Target: the chaperone NapD from Hyphomicrobiales, possibly a single domain of it.

Target sequence: MHEAVVISSLIVHARPAEMAVVRAAIAAMPGAEIHADDAAGRLIVVLETVSDRELTEMTTAIGAIGGVVGVNLVYHHTEGSAAKPAQPIRE

Starting antibody Fv, with heavy (HC) and light (LC) chains each numbered sequentially: VH: EVQLVESGGGLVQPGGSLRLSCAASGFTNILYATHWVRQAPGKGLEWVASIYEKVDITSYADSVKGRFTISADTSKNTAYLQMNSLRAEDTAVYYCARADDGVRSADELLYFAYWGQGTLVTVSS VL: DIQMTQSPSSLSASVGDRVTITCRASQSDGKYYVAWYQQKPGKAPKLLIYSDSKLQSGVPSRFSGSRSGTDFTLTISSLQPEDFATYYCQQPGEGGRYTFGQGTKVELK

Predicted starting complex, target first:
Amino acid sequence: MHEAVVISSLIVHARPAEMAVVRAAIAAMPGAEIHADDAAGRLIVVLETVSDRELTEMTTAIGAIGGVVGVNLVYHHTEGSAAKPAQPIRE
Amino acid sequence: EVQLVESGGGLVQPGGSLRLSCAASGFTNILYATHWVRQAPGKGLEWVASIYEKVDITSYADSVKGRFTISADTSKNTAYLQMNSLRAEDTAVYYCARADDGVRSADELLYFAYWGQGTLVTVSS
Amino acid sequence: DIQMTQSPSSLSASVGDRVTITCRASQSDGKYYVAWYQQKPGKAPKLLIYSDSKLQSGVPSRFSGSRSGTDFTLTISSLQPEDFATYYCQQPGEGGRYTFGQGTKVELK
């Protein structure tokens, strides 16, 4: 059973010396995945959230991680079913 | 409709160069990444390189680092693999690949749902 | 990098047999979700299973995947003639890198 989701990709800019800390902090966030990174301190982070509000909250939280100097939303897409979930669809 | 078309393969002598192209159409994936995978005759699949085209984040297999360069022209939805200093061991069919279009979860973006038909590179004297 | 070792490298089976292919990761890093691909001669690979056990759209339900520790398994519950192919496991790695297993060739008797 699939609930509504918002799939977003971010470019996170971190100071290179802080990459280990930033990676660990993002890896601990439910709904966040690191898909790539480089030595320049850039990370591709994909967020799976239940709403644009949650996306904003997670993006803000990522921006607050020590060592993060920027966060840019690259793409987002809403893929979903009707709003309410596990409720039986009376159809 | 998503399609991937490779081109640029051919016969080249050792030490030579080739540039492969991967033209994508109909693609709306939230991560704009292209991957190159090769297969030597009678051998298995080997990942070669990846590029996240919008941001030019790249990664390379150790076997090709320093000799191959992946790049992209986002205005044409086309990725390129510049192969220099070619060796006999680079002989392979080269595929480009991408994640599924219209994914329902973030993890689908990690896996190669679309593949081209491949282009043959032969390095022989 | 994580290395993926498949076993067996080849097998022969009859239509209707249950076939099991194993892929082992060289280490456990907590991010070793695996995909399985099918490749027929002269064709590009086709994604069958992603994230260890999720079935790609359009793939028959006789294909299934599972994980136990660093061992990943592809199972074909009842082999069909069209399942003759080579199968590859694949794992995403750190830094946007990827590793394929060496392949398992399934031949029909």

All structures and binding effects here are computed, and only experiments could confirm them.

## Design 1

HC Y52 rests against target A36 and I44, while LC G96 grazes H35 and A36. What happens with Y to L at HC position 52 and G to V at LC position 96?

Result: The pair is predicted to be very harmful, and no reliable binding pose emerges. Leucine may cover less surface than the ring, or valine may crowd the LC loop. The starting design remains the running best.

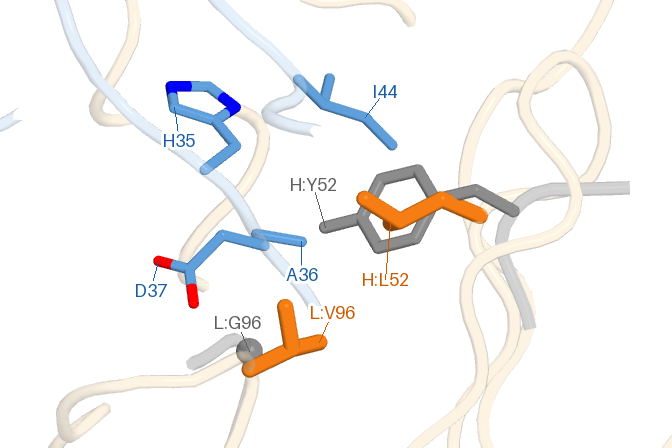
HC Y52L and LC G96V overlaid on the earlier pose near target H35, A36 and I44, with old side chains gray, new ones orange and target residues blue. Throughout, dashed lines are the polar contacts of just the one model drawn; some don't hold up in repeat predictions, and the text doesn't count them.

## Design 2

HC L31 contacts target S9 and I44, D56 makes a backbone hydrogen bond to R42, and D107 brushes E33. How does the HC fare with L to F at position 31, D to G at 56 and D to S at 107?

Result: This combination is predicted to be helpful and becomes the running best. F31 keeps leucine's contacts and adds target V74 and Y75, while HC N29 replaces I30 against Y75. G56 loses the hydrogen bond, and S107 still only brushes E33. Broader aromatic packing and less negative charge near E33 could both contribute.

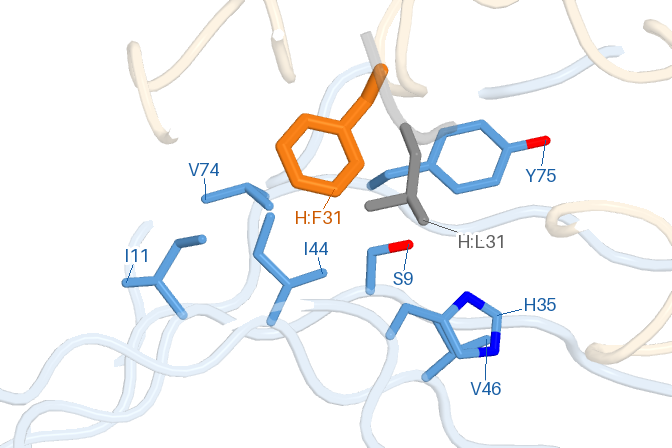
HC L31F among target S9, I44, V74 and Y75.

## Design 3

HC N29 hydrogen-bonds to target Y75, K54 skims V74, and A106 touches V46 and makes a backbone hydrogen bond to E48. What follows from N to W at position 29, K to Y at 54 and A to R at 106?

Result: The set is predicted to be harmful and is dropped. R106 forms salt bridges with target E33 and E48, but W29 and Y54 find no stable partner. HC F31 also loses target V74, and HC R104 loses its packing on E79. These losses may outweigh the new charge pairs.

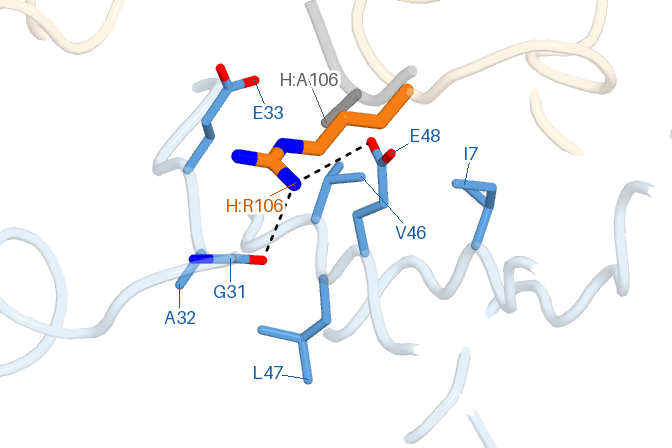
HC A106R beside target E33, V46 and E48.

## Design 4

HC N29 has its hydrogen bond to target Y75, and G56 lies at the edge of R42. What comes of N to R at position 29 with G to T at 56?

Result: Together they are predicted to be very harmful, leaving the pose uncertain. Arginine may be too long to reproduce asparagine's bond, and branched threonine could strain the loop.

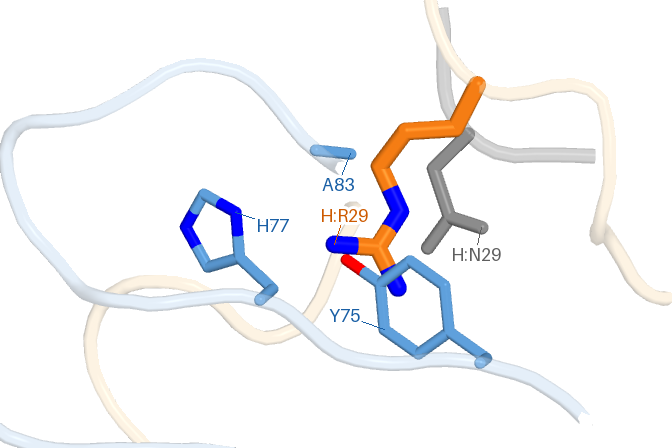
HC N29R overlaid on the earlier pose near target Y75 and H77.

## Design 5

HC R104 forms a salt bridge with target E79, and S105 lightly touches I7 and E48. What is the effect of R to E at position 104 and S to G at 105?

Result: The change is predicted to be strongly harmful, with no dependable pose. Glutamate probably turns attraction to E79 into repulsion, and glycine may loosen the loop.

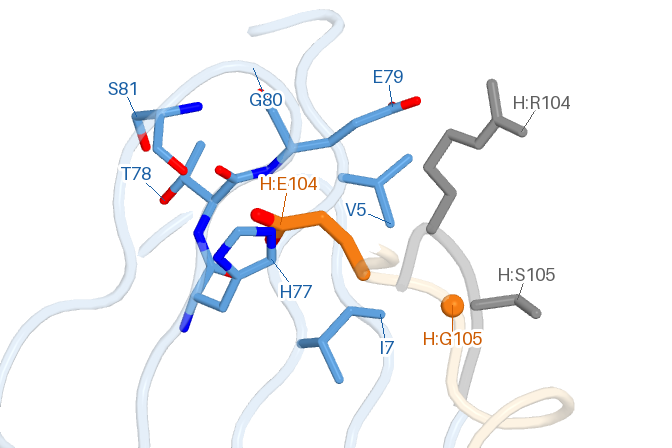
HC R104E and S105G overlaid on the earlier pose near target V5, I7 and E79.

## Design 6

HC I30 and A99 make no lasting target contact, and LC G95 grazes target A36 and D37. What about I to V at HC position 30, A to G at HC 99 and G to S at LC 95?

Result: The trio is predicted to be very harmful. LC S95 gains a hydrogen bond to target D37, and LC G96 gains one to the H35 backbone. However, HC F31 and R104 stop packing against target Y75 and E79, respectively. V30 and G99 still make no steady contact, so any effect of theirs is probably through loop shape.

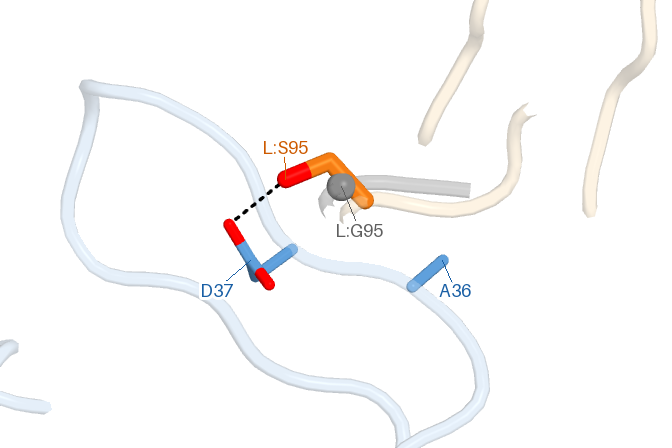
LC G95S beside target A36 and D37.

## Design 7

HC F31 spans target S9, I44, V74 and Y75. HC V55 touches I11 and makes a backbone hydrogen bond to R42, while S105 skims I7 and E48. How do F to Y at position 31, V to L at 55 and S to A at 105 play out?

Result: Though chemically conservative, they are predicted to be very harmful, and no convincing pose remains. Tyrosine's hydroxyl or leucine's extra length may not fit against the target's strands.

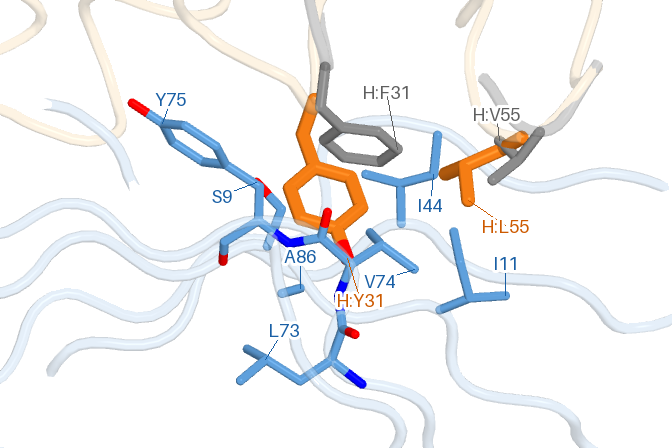
HC F31Y and V55L overlaid on the earlier pose near target S9, I11, I44 and Y75.

## Design 8

HC V55 sits against target I11, and S107 only just reaches E33. What do V to M at position 55 and S to G at 107 do?

Result: This design gives no reliable pose, and the pair is predicted to be strongly harmful. Methionine may overfill the space beside I11, although extra flexibility at 107 could also matter.

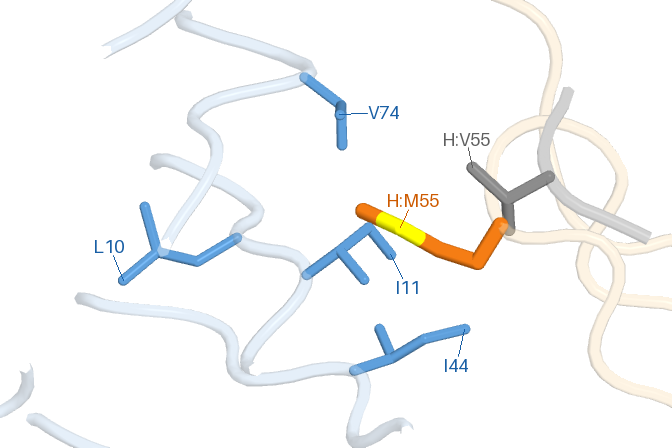
HC V55M overlaid on the earlier pose near target I11, I44 and V74.

## Design 9

HC K54 skims target V74, LC K31 skims A27, and LC E94 has no stable contact in the running best. What happens with K to Y at HC position 54, K to I at LC 31 and E to Q at LC 94?

Result: The substitutions are predicted to be very harmful, and the pose becomes uncertain. The sparse original contacts do not explain such a large effect.

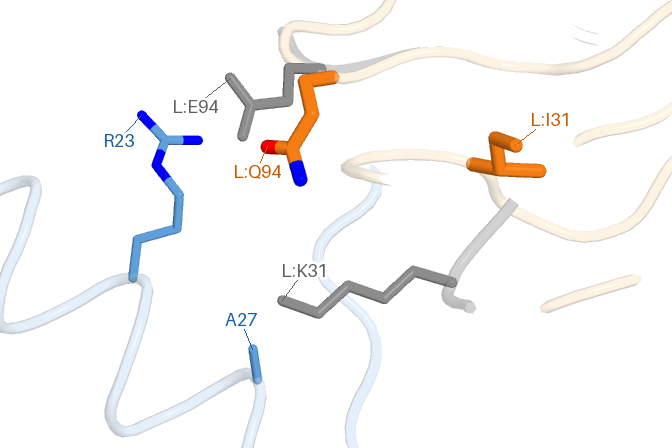
LC K31I and E94Q overlaid on the earlier pose near target R23 and A27.

## Design 10

HC F31 and V55 lie against a largely nonpolar patch that includes target I11, I44 and V74. How does it respond to F to Y at position 31 and V to K at 55?

Result: The pairing is predicted to be severely harmful, with no trustworthy pose. Burying a hydroxyl or a charge here is probably costly. All three longer replacements for V55 fare badly, though none is tested alone.

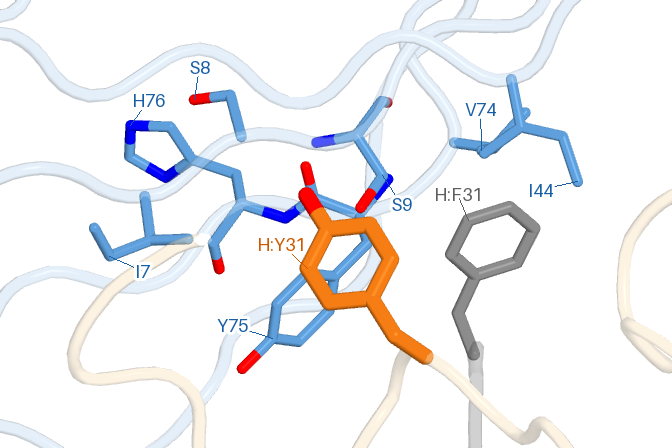
HC F31Y overlaid on the earlier pose near target S9, I44, V74 and Y75.

## Design 11

HC N29 bonds to target Y75, and K54 makes glancing contact with V74. What follows from N to S at position 29 and K to W at 54?

Result: These are predicted to be very harmful, and no pose is well supported. Serine may fall short of Y75. Since larger and smaller replacements both accompany losses, asparagine's particular geometry may matter. Position 54 may also be unsuited to aromatic rings.

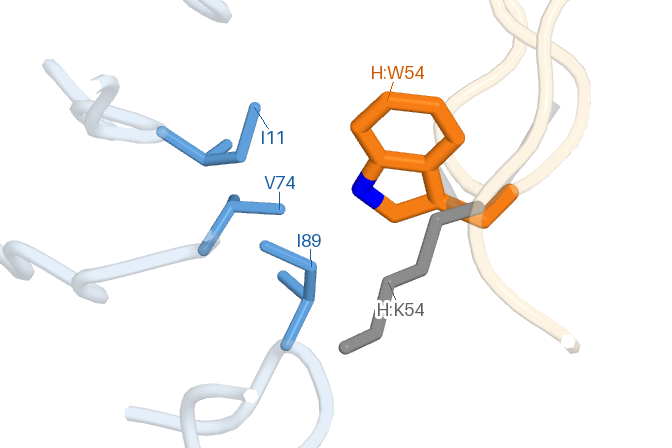
HC K54W near target I11 and V74.

## Design 12

HC S105 brushes target I7 and E48, while A106 contacts V46 and bonds to E48 through its backbone. What comes of S to R at position 105 and A to F at 106?

Result: The outcome is predicted to be strongly harmful, without a credible pose. Bulky side chains may disrupt the loop's close approach to the target strand.

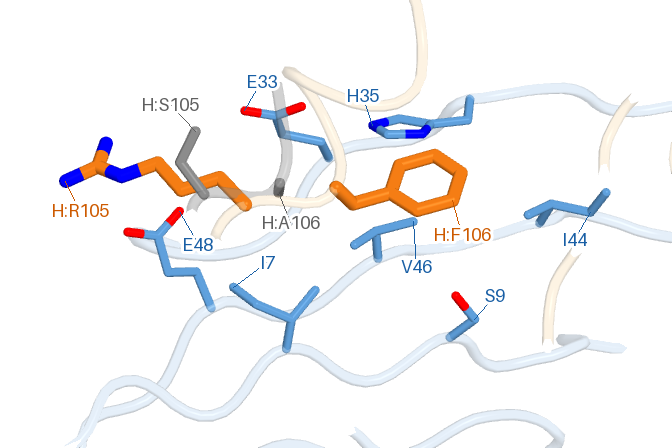
HC S105R and A106F overlaid on the earlier pose near target I7, V46 and E48.

## Design 13

HC L110 rests on target H35, and LC P92 has no steady partner. What is the effect of L to K at HC position 110 and P to H at LC position 92?

Result: The pair is predicted to be helpful, giving a new running best. K110 keeps the H35 contact and adds a salt bridge to target E33. H92 lies against H35 and hydrogen-bonds to its backbone. LC E94 regains a salt bridge to target R23, while HC L109 leaves H35. Adding polar partners while keeping H35 covered probably explains the gain.

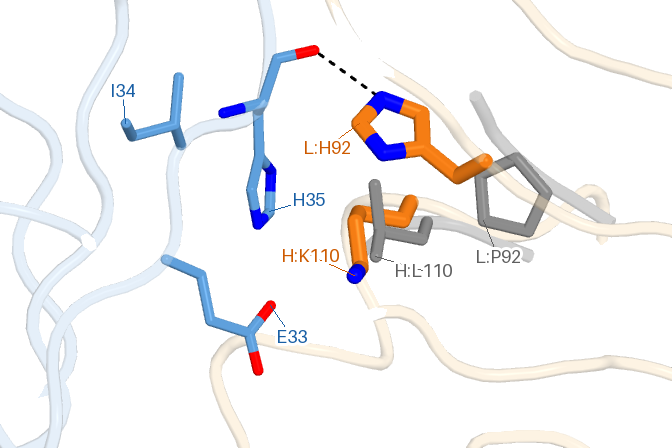
HC L110K and LC P92H beside target E33 and H35.

## Design 14

Neither HC Y32 nor G102 touches the target consistently. What do Y to L at position 32 and G to R at 102 do?

Result: They are predicted to be helpful and are carried into the running best. L32 still has no steady contact, and R102 only grazes target E79. Contacts explain little here, though attraction to E79 or a change in loop shape is possible.

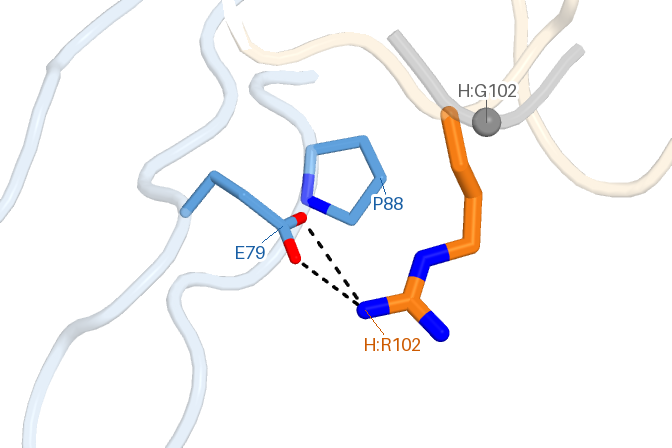
HC G102R near target E79 and P88.

## Design 15

HC Y52 covers target A36 and I44, and I57 lies against R42 and I44. How do Y to L at position 52 and I to F at 57 fare?

Result: The combination is predicted to be very harmful, and no reliable pose is found. Both designs containing L52 lose their pose, suggesting that the tyrosine matters, although F57 could also crowd I44.

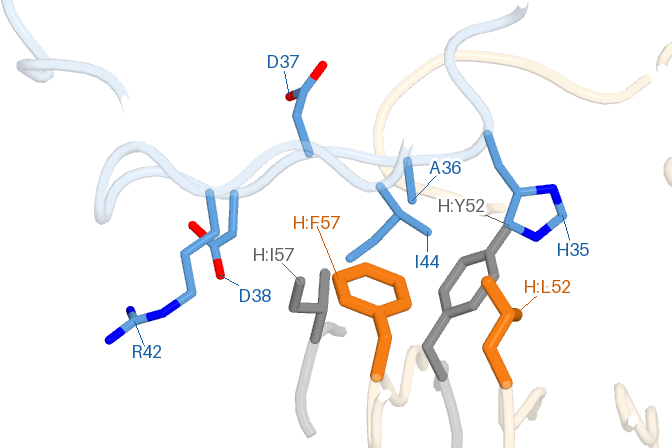
HC Y52L and I57F near target A36, R42 and I44.

## Design 16

HC I57 contacts target R42 and I44, and R104 lies against V5 and E79. What happens with I to K at position 57 and R to D at 104?

Result: This pair is predicted to be severely harmful, leaving the pose unresolved. Each substitution puts like charges close together, K57 with R42 and D104 with E79, so repulsion is a likely cause.

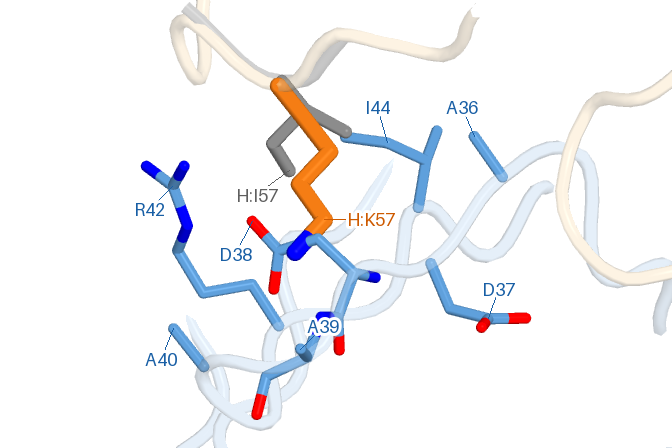
HC I57K overlaid on the earlier pose near target D37, R42 and I44.

## What this target wants

The best overall is design 14, which also carries the substitutions from designs 2 and 13. It is predicted to bind far better than the start, with a confidently modelled interface.

Final sequence: VH: EVQLVESGGGLVQPGGSLRLSCAASGFTNIFLATHWVRQAPGKGLEWVASIYEKVGITSYADSVKGRFTISADTSKNTAYLQMNSLRAEDTAVYYCARADDRVRSASELKYFAYWGQGTLVTVSS VL: DIQMTQSPSSLSASVGDRVTITCRASQSDGKYYVAWYQQKPGKAPKLLIYSDSKLQSGVPSRFSGSRSGTDFTLTISSLQPEDFATYYCQQHGEGGRYTFGQGTKVELK

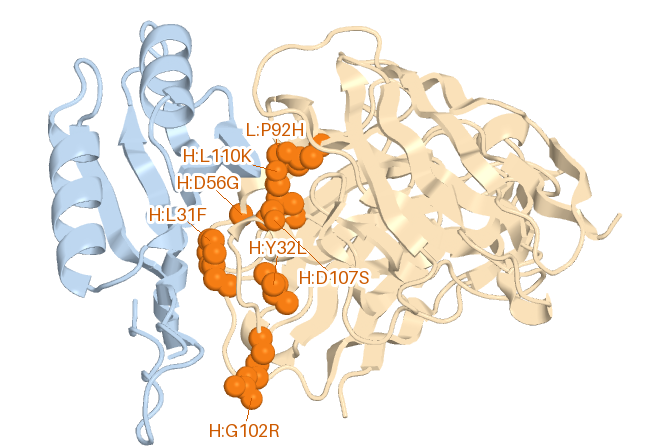
The final complex, with the target pale blue, the binder pale orange and side chains that differ from the start as orange spheres.

The predictions favor closely fitted hydrophobic side chains over the target's strands. HC F31 covers S9, I44, V74 and Y75, HC Y52 and I57 converge on I44, and compact HC V55 meets I11. Small HC A106 touches target V46 and keeps a backbone bond to E48.

Beside that patch, they favor positive charge, with HC K110 at target E33 and HC R104 near E79. LC H92 supplies a ring and a hydrogen bond at target H35.

They disfavor acidic residues at HC 104, longer side chains at HC 55, bulk at HC 106, tyrosine at HC 31, aromatics at HC 54, and replacing HC N29, Y52 or I57. Because every design changes several residues at once, these single-position preferences remain inferences.